# Changing a nanobody against an RNase P subunit p30 family protein

The target is an RNase P subunit p30 family protein from Pentapetalae.

Target sequence: MAFFDLNVPYSYPSQSGGKEVAVSVANKLRVKLATKAMELGYVGIAHNHSIGGVMTEKDSCTIPLLTLGSLIKAAPRLSSSVAFHRDLLGVPRSTPFRQYTRVTVKLESKAQCLGLNSGNPVLKSYDIVAVRPMNQYAFDQACTKAEVDIISIDFSNLPFRLMHPTVKAAIKRGVYFEIKYSDLLKDAEKRRQVISNAQLLVDWTKGKNLIISSGSPSVTELRGLFSLLLLLHMDLDGEDNICP

Starting nanobody, numbered sequentially along the chain: QVQLVESGGGSVQAGGSLRLSCAASGKTYSTIYYGWFRQAPGKEREGVAALNIIFGSTYYADSVKGRFTVSLDNAKNTVYLQMNSLKPEDTALYYCAAGRRYSYRVLRPEEYQYWGQGTQVTVSA

In silico complex, binder last:
Amino acid sequence: MAFFDLNVPYSYPSQSGGKEVAVSVANKLRVKLATKAMELGYVGIAHNHSIGGVMTEKDSCTIPLLTLGSLIKAAPRLSSSVAFHRDLLGVPRSTPFRQYTRVTVKLESKAQCLGLNSGNPVLKSYDIVAVRPMNQYAFDQACTKAEVDIISIDFSNLPFRLMHPTVKAAIKRGVYFEIKYSDLLKDAEKRRQVISNAQLLVDWTKGKNLIISSGSPSVTELRGLFSLLLLLHMDLDGEDNICP
Amino acid sequence: QVQLVESGGGSVQAGGSLRLSCAASGKTYSTIYYGWFRQAPGKEREGVAALNIIFGSTYYADSVKGRFTVSLDNAKNTVYLQMNSLKPEDTALYYCAAGRRYSYRVLRPEEYQYWGQGTQVTVSA
Repeated sequence: MAFFDLNVPYSYPSQSGGKEVAVSVANKLRVKLATKAMELGYVGIAHNHSIGGVMTEKDSCTIPLLTLGSLIKAAPRLSSSVAFHRDLLGVPRSTPFRQYTRVTVKLESKAQCLGLNSGNPVLKSYDIVAVRPMNQYAFDQACTKAEVDIISIDFSNLPFRLMHPTVKAAIKRGVYFEIKYSDLLKDAEKRRQVISNAQLLVDWTKGKNLIISSGSPSVTELRGLFSLLLLLHMDLDGEDNICP
Repeated sequence: QVQLVESGGGSVQAGGSLRLSCAASGKTYSTIYYGWFRQAPGKEREGVAALNIIFGSTYYADSVKGRFTVSLDNAKNTVYLQMNSLKPEDTALYYCAAGRRYSYRVLRPEEYQYWGQGTQVTVSA
């Protein structure tokens, strides 16, 4: 069984003020998050840039991938930890560690929904396109029309209704729903809301087309997939390359 | 730079089976799609099957659905095309391709950046 964390946050240097020191600190955090994911048995990650405002050409992908040298330098015992966890998960030791770029667009307006297509050059510069719908119209458009890979839902604060026919339409189009693990680390009330809403989605999808991701820049919030599944009462398919 | 080398082509009688292999090497760590394409003499290159390696989704041309299966061996970085119930119409030069782009048109050749040299499949009546 192979696992990916498709939501490892990335902030462009302009968001960090562009200063050399701030860029160096952010890059060290990225390396720590990547090495931790590898140590936990993940076979790949996606570096995720979130767009909360108006999309401009400055949002086009310039995310630098991490080099093997930087990963080994940061975690000298990385190889043995990877081998150990891969043996535990039944993943071949020689499986390449994969890195992808992702953009997540906060989706509110009709105009934003119309821009979610394969002709958009900003979106086309990324490997993976995700959306975070903020109202019922955006959710319905993401499920039924938008040319996207992932619908990321904040199950702790759901601003729309999950509708069975609409969810089913998204699955037929090959779209995946994302549950962020970091939402389960919040207070107990929010955790219960996340579990309740996620279980409804699991029941409707039969566990298909679901992704569990970290969604957090904190190394301490990364968890093994089996711990997440126990919290969510989810059954996984036994297939390789499953994105929980 | 991704390098792709196909193998496993050959001649077979109608109704027979073949398995094509595509060994990928180089900077394969950001590949999202592997695709199989074919080109018969005098025809345009057409998509046969594709695999999204992140989600495990598979895609097939209508002409091969139920007969062909695409798969990936992650450890060997090798893509397979299992071809069953072969027909004379399946005779073509088969190409492996690799892509790293957001796309929902994975059976279109223009969505792929790297190509192999091809392996011939011939199906006799």

Every structure here, and every rise or fall in rank, is computed rather than measured.

## Step 1: arginine 100 to threonine, tyrosine 102 to phenylalanine

In CDR3, Arg100 grazes target Asp127, while Tyr102 lies against target Ser118, Val129, Glu147 and Asp149 and hydrogen-bonds to the Glu147 backbone. What follows from changing both?

The design ranks lower, so the parent stays. Thr100 still grazes Asp127, but Phe102 settles against target Ile128 and Asp149 without the Glu147 bond. The missing hydroxyl may matter.

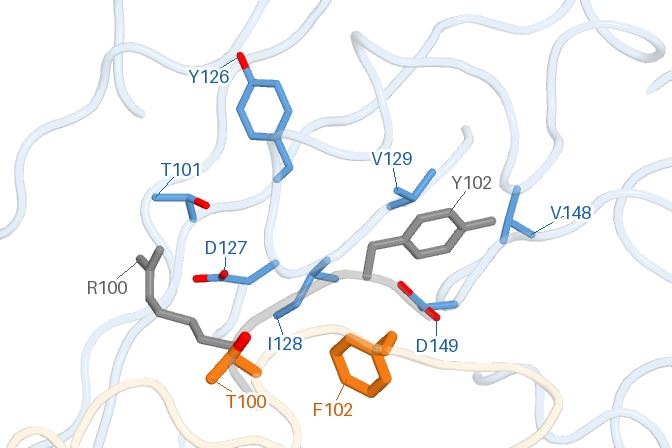
Tyrosine 102 to phenylalanine and arginine 100 to threonine (old side chains gray, new orange) near target Asp127, Ile128 and Asp149 (blue). Dashes in these pictures mark polar contacts in a single prediction; the text counts only contacts that most of the models share.

## Step 2: tyrosine 29 to phenylalanine, isoleucine 53 to arginine, glycine 56 to glutamine, arginine 101 to serine

Tyr29 rests on target Leu65 and Ile53 on target Arg98. Gly56 has no steady partner, and Arg101 brushes target Tyr126 and Asp127. How does this set fare?

It ranks lower and is dropped. The pose shifts, Phe29 leaves Leu65, and Arg53 sits near Arg98, where like charges may repel.

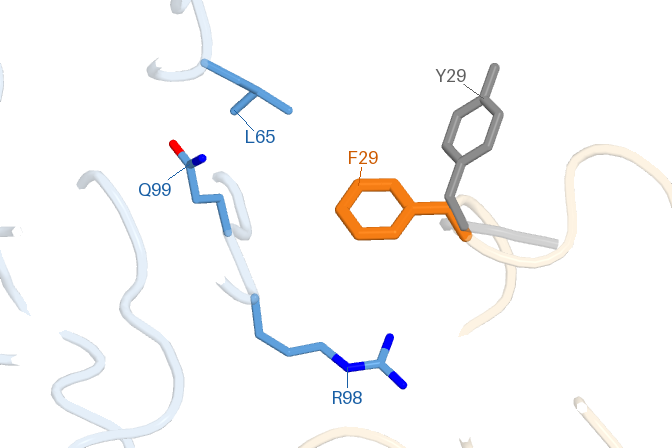
Tyrosine 29 to phenylalanine near target Leu65 and Arg98, with the old binder laid onto the new pose.

## Step 3: threonine 31 to isoleucine, tyrosine 104 to phenylalanine

Thr31 in CDR1 bonds through its backbone to target Tyr100, and Tyr104 in CDR3 leans on target Glu147. What if both become less polar?

The pair ranks higher and becomes the parent. Both contacts persist, so the contacts do not explain the gain.

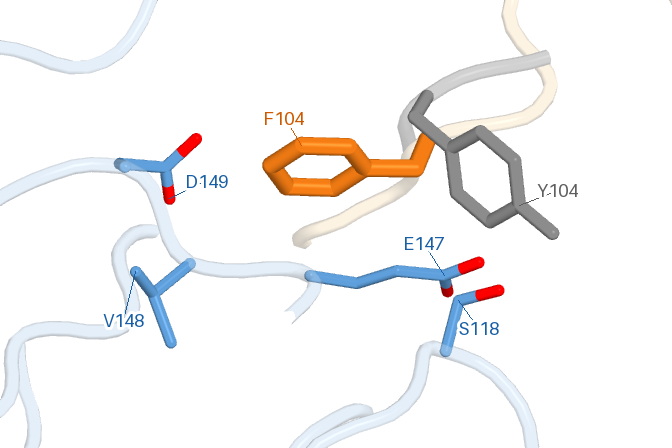
Tyrosine 104 to phenylalanine beside target Glu147.

## Step 4: isoleucine 32 to tyrosine, phenylalanine 55 to isoleucine, tyrosine 102 to asparagine, phenylalanine 104 to arginine

Ile32 touches target Tyr100 and Asp127, and Phe55 in CDR2 nestles among target Leu6, Asp149, Ile150 and Tyr176. Tyr102 and Phe104 share target Glu147. What happens when all four change?

The result ranks far lower and is discarded. No reliable pose emerges, perhaps because three interface rings disappear together.

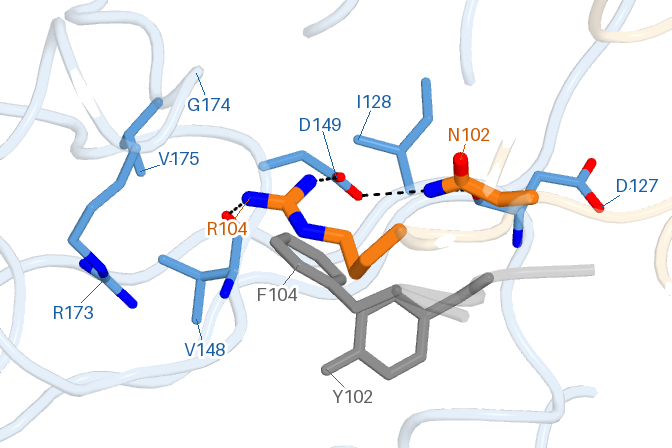
Tyrosine 102 to asparagine and phenylalanine 104 to arginine near target Asp149 and Arg173.

## Step 5: tyrosine 33 to glycine

Tyr33 in CDR1 only skims target Asp149. Does its side chain matter?

Without it the design ranks lower, and the parent stands. Gly33 has no steady contact, and binder Glu111 loses its salt bridge to target Lys124. The ring may support the neighbouring loops.

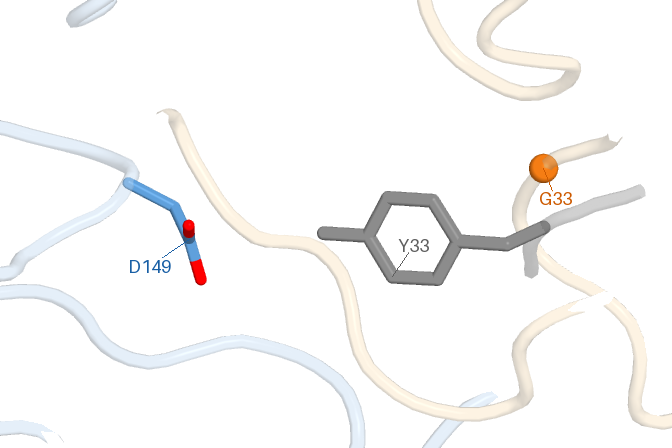
Tyrosine 33 to glycine near target Asp149.

## Step 6: tyrosine 29 to aspartate, serine 57 to asparagine

Tyr29 lies on target Leu65, and Ser57 in CDR2 just reaches target Tyr176. How do an acid and an amide compare?

They rank higher and are carried forward. Asn57 hydrogen-bonds to target Tyr176 and the Gly174 backbone, while Asp29 brushes target Arg98. Either the new bonds or the complementary charge could help.

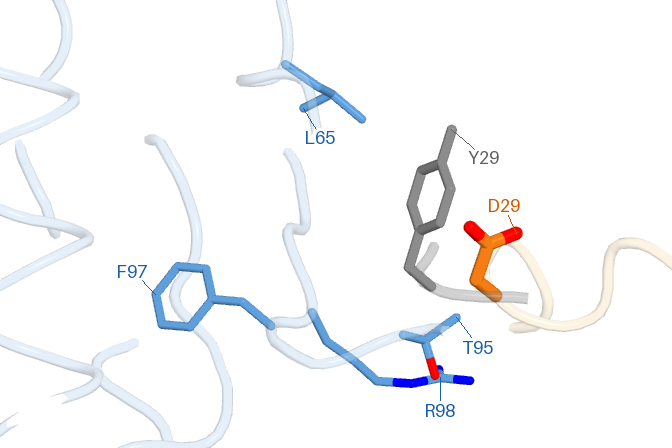
Tyrosine 29 to aspartate near target Leu65 and Arg98.

## Step 7: arginine 101 to tryptophan, tyrosine 102 to phenylalanine, phenylalanine 104 to leucine, glutamate 111 to leucine

Arg101 and Tyr102 bond to the backbone of target Ser125 and Glu147, respectively. Phe104 covers target Glu147 to Asp149, and Glu111 pairs with target Lys124. How does a more hydrophobic CDR3 do?

It ranks far lower and is rejected. No dependable pose is found, plausibly because several polar anchors go at once.

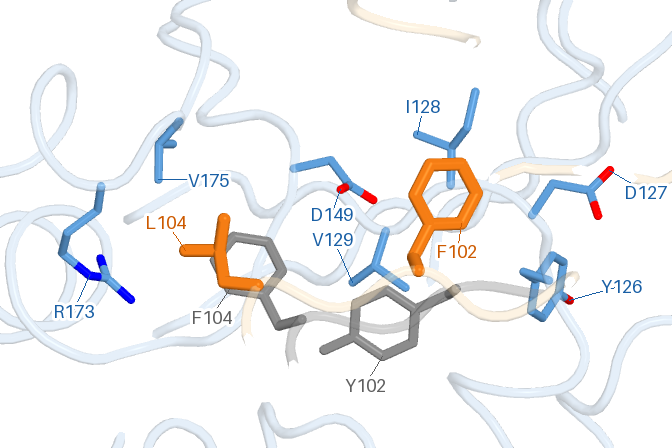
Tyrosine 102 to phenylalanine and phenylalanine 104 to leucine near target Val129 and Asp149, with the variant laid onto the parent's pose.

## Step 8: isoleucine 32 to valine, phenylalanine 104 to proline

Ile32 meets target Tyr100 and Asp127, while Phe104 spans target Glu147, Val148 and Asp149. What do smaller residues bring?

This variant ranks far lower, leaving the parent in place. Val32 loses Tyr100, and Pro104 reaches target Ser118 but gives up Val148 and Asp149. Proline may also distort the loop.

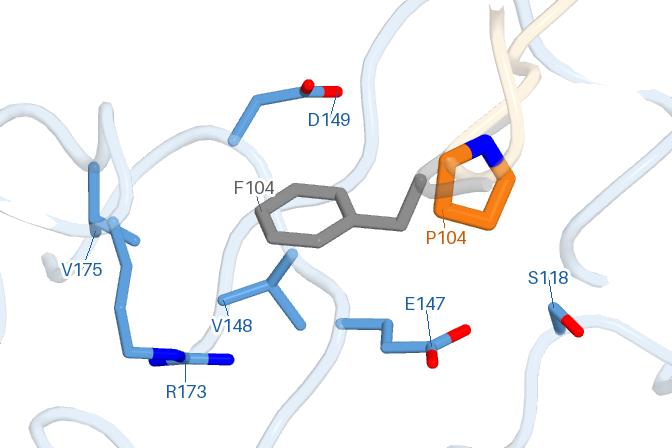
Phenylalanine 104 to proline near target Ser118, Glu147 and Val148.

## Step 9: isoleucine 32 to arginine, asparagine 57 to methionine

Ile32 sits against target Tyr100 and Asp127, and Asn57 bonds to target Gly174 and Tyr176. What comes of adding charge at one site and removing polarity at the other?

The design ranks lower and is set aside. Arg32 gains a salt bridge to target Asp149, but Met57 loses both hydrogen bonds, which may cost more.

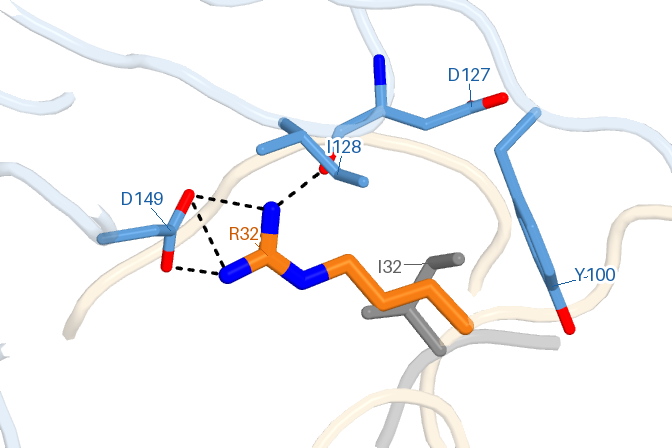
Isoleucine 32 to arginine near target Asp127 and Asp149.

## Step 10: arginine 101 to lysine, phenylalanine 104 to valine

Arg101 bonds to the target Ser125 backbone, and Phe104 lies across target Glu147 to Asp149. What if charge and hydrophobicity stay but shapes change?

The parent is kept, as the variant ranks lower. Lys101 loses the bond, and Val104 reaches only Glu147, suggesting it is too small.

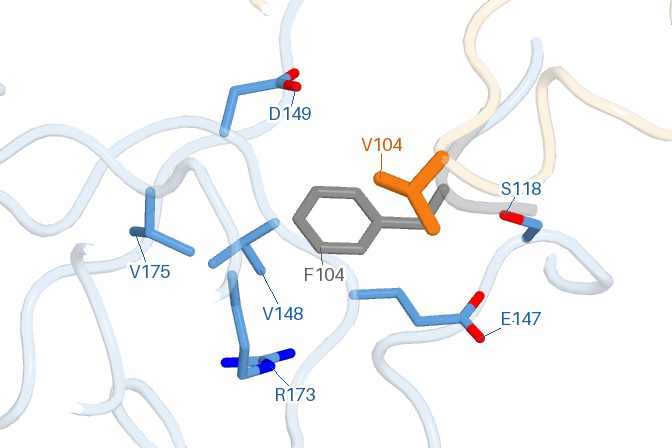
Phenylalanine 104 to valine near target Glu147, Val148 and Asp149.

## Step 11: threonine 28 to tyrosine, isoleucine 54 to threonine

Thr28 in CDR1 grazes target Arg98, while Ile54 in CDR2 fits against target Leu6, Tyr100 and Ile128. Where does this pair rank?

It ranks far lower and is not kept. Tyr28 finds no steady partner, and Thr54 hydrogen-bonds to Tyr100 but loses Ile128. This hydrophobic patch probably prefers a nonpolar side chain.

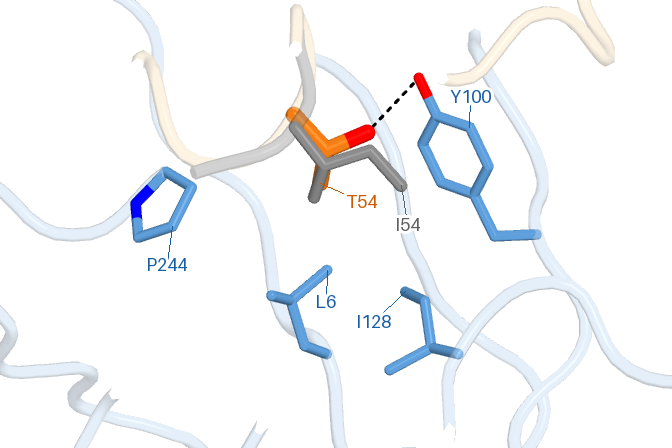
Isoleucine 54 to threonine among target Leu6, Tyr100 and Ile128.

## Step 12: threonine 28 to aspartate, arginine 105 to glutamine

Thr28 lightly touches target Arg98, and Arg105 in CDR3 forms a salt bridge with target Glu147. What does a more negative binder do?

It ranks lower, so the parent remains. Neither new residue holds a contact, and the lost bridge is the likelier cause.

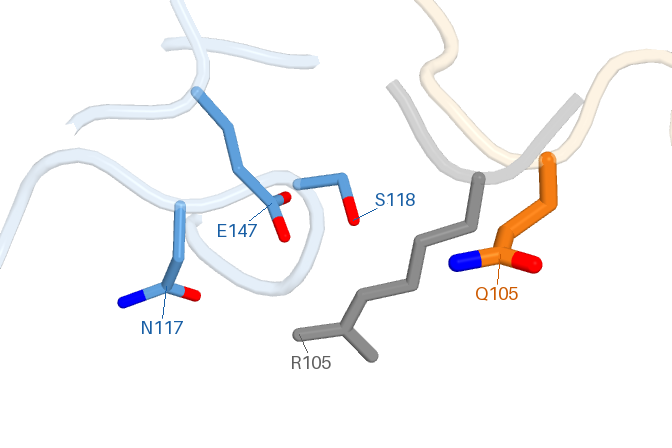
Arginine 105 to glutamine near target Glu147.

## Step 13: tyrosine 33 to serine

Tyr33 still only brushes target Asp149. Can a small hydroxyl-bearing residue stand in?

Serine ranks far lower and is dropped. Like glycine, it makes no steady contact. Both results suggest that the ring's bulk matters, though its slight target contact does not explain why.

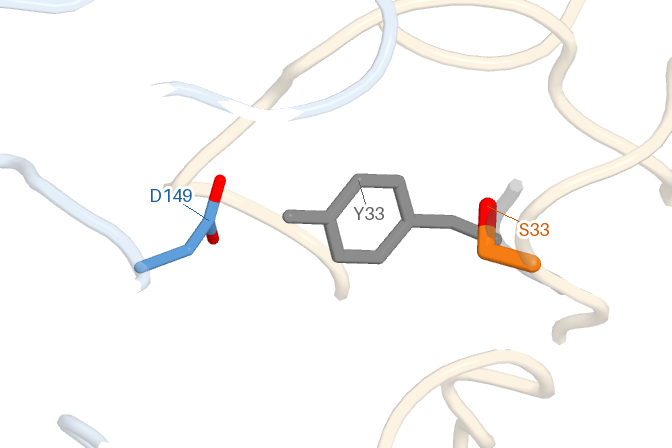
Tyrosine 33 to serine near target Asp149.

## Step 14: asparagine 52 to arginine

Asn52 in CDR2 has no steady target partner. What does a long, positive side chain do here?

This single change ranks higher and gives the new parent. Arg52 forms a salt bridge with target Asp149, which probably outweighs the backbone bonds that CDR3 loses to target Ser125 and Tyr126.

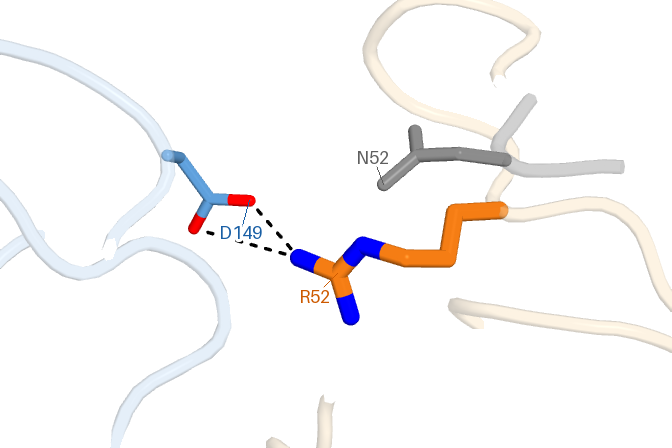
Asparagine 52 to arginine near target Asp149.

## Step 15: aspartate 29 to phenylalanine, serine 103 to arginine

Asp29 now bonds through its backbone to target Arg98, and Ser103 in CDR3 skims target Ser118 and Lys124. How do larger residues fare?

They rank far lower and are discarded. Phe29 rests on target Leu65, the pose shifts, and binder Asn57 loses its bond to target Gly174. Arg103 near Lys124 may add repulsion.

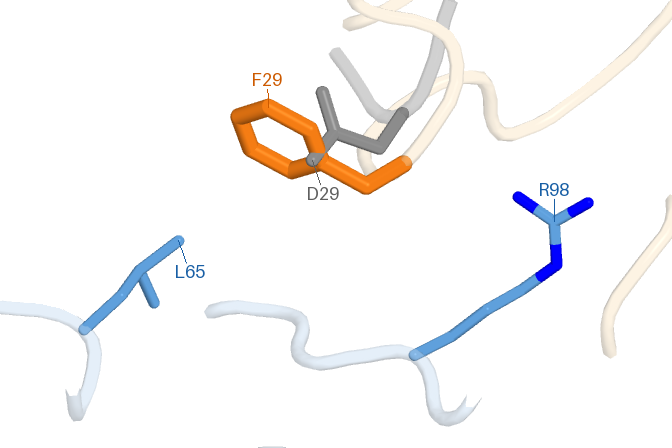
Aspartate 29 to phenylalanine near target Leu65 and Arg98.

## Step 16: isoleucine 32 to leucine, isoleucine 53 to valine, phenylalanine 55 to tyrosine, arginine 101 to leucine

Ile32 contacts target Asp127, while Ile53 and Arg101 graze target Tyr100 and Lys124, respectively. Phe55 lies among target Leu6, Asp149, Ile150, Tyr176 and Ile211. What is the combined effect?

The set ranks higher and is kept. Tyr55 leaves Leu6 but hydrogen-bonds to Asp149, and binder Arg52 adds a bond to the target Gly174 backbone. The other new residues gain no contacts, so the hydroxyl is a plausible, untested explanation.

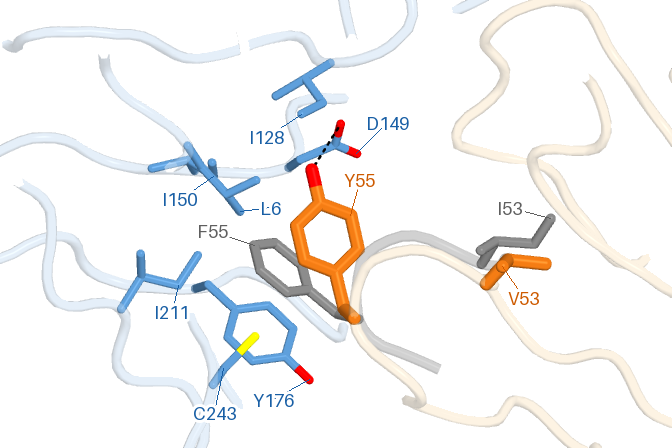
Phenylalanine 55 to tyrosine and isoleucine 53 to valine near target Asp149, Ile150 and Tyr176.

## The overall result

The best design combines steps 3, 6, 14 and 16. It ranks far higher than the start and has a confidently predicted interface.

Final sequence: QVQLVESGGGSVQAGGSLRLSCAASGKTDSILYYGWFRQAPGKEREGVAALRVIYGNTYYADSVKGRFTVSLDNAKNTVYLQMNSLKPEDTALYYCAAGRLYSFRVLRPEEYQYWGQGTQVTVSA

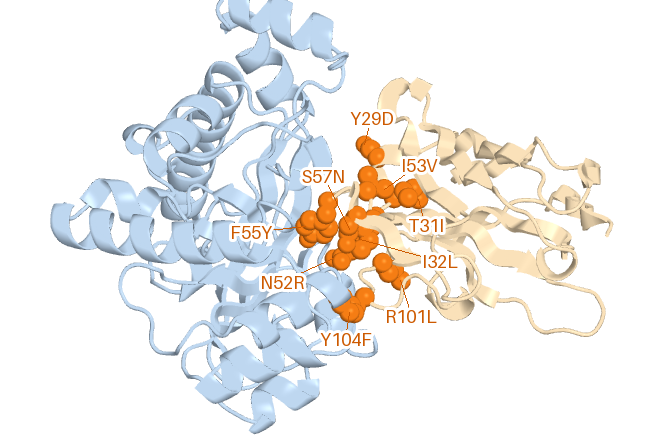
The final complex, with the target pale blue, the binder pale orange and side chains that differ from the start as orange spheres.

## What this target wants

The predictions favor polar partners for target Asp149: binder Arg52, whose benefit is shown by a single change, along with Tyr55 and Tyr102. Nearby, they favor nonpolar Ile54 against target Leu6, Tyr100 and Ile128, and a hydrogen-bonding Asn57 at target Gly174.

In CDR3, they favor rings at 102 and 104 around target Glu147, with salt bridges from Arg105 to that residue and from Glu111 to target Lys124. In CDR1, the higher-ranking designs carry Asp29 near target Arg98 and isoleucine or leucine at 32.

The predictions argue against shrinking binder Tyr33, despite its faint contact. With less certainty, since these changes come in groups, they also disfavor replacing Tyr102, removing the ring at 104, making 54 polar, and placing arginine at 53 or 103 near the target's positive charges.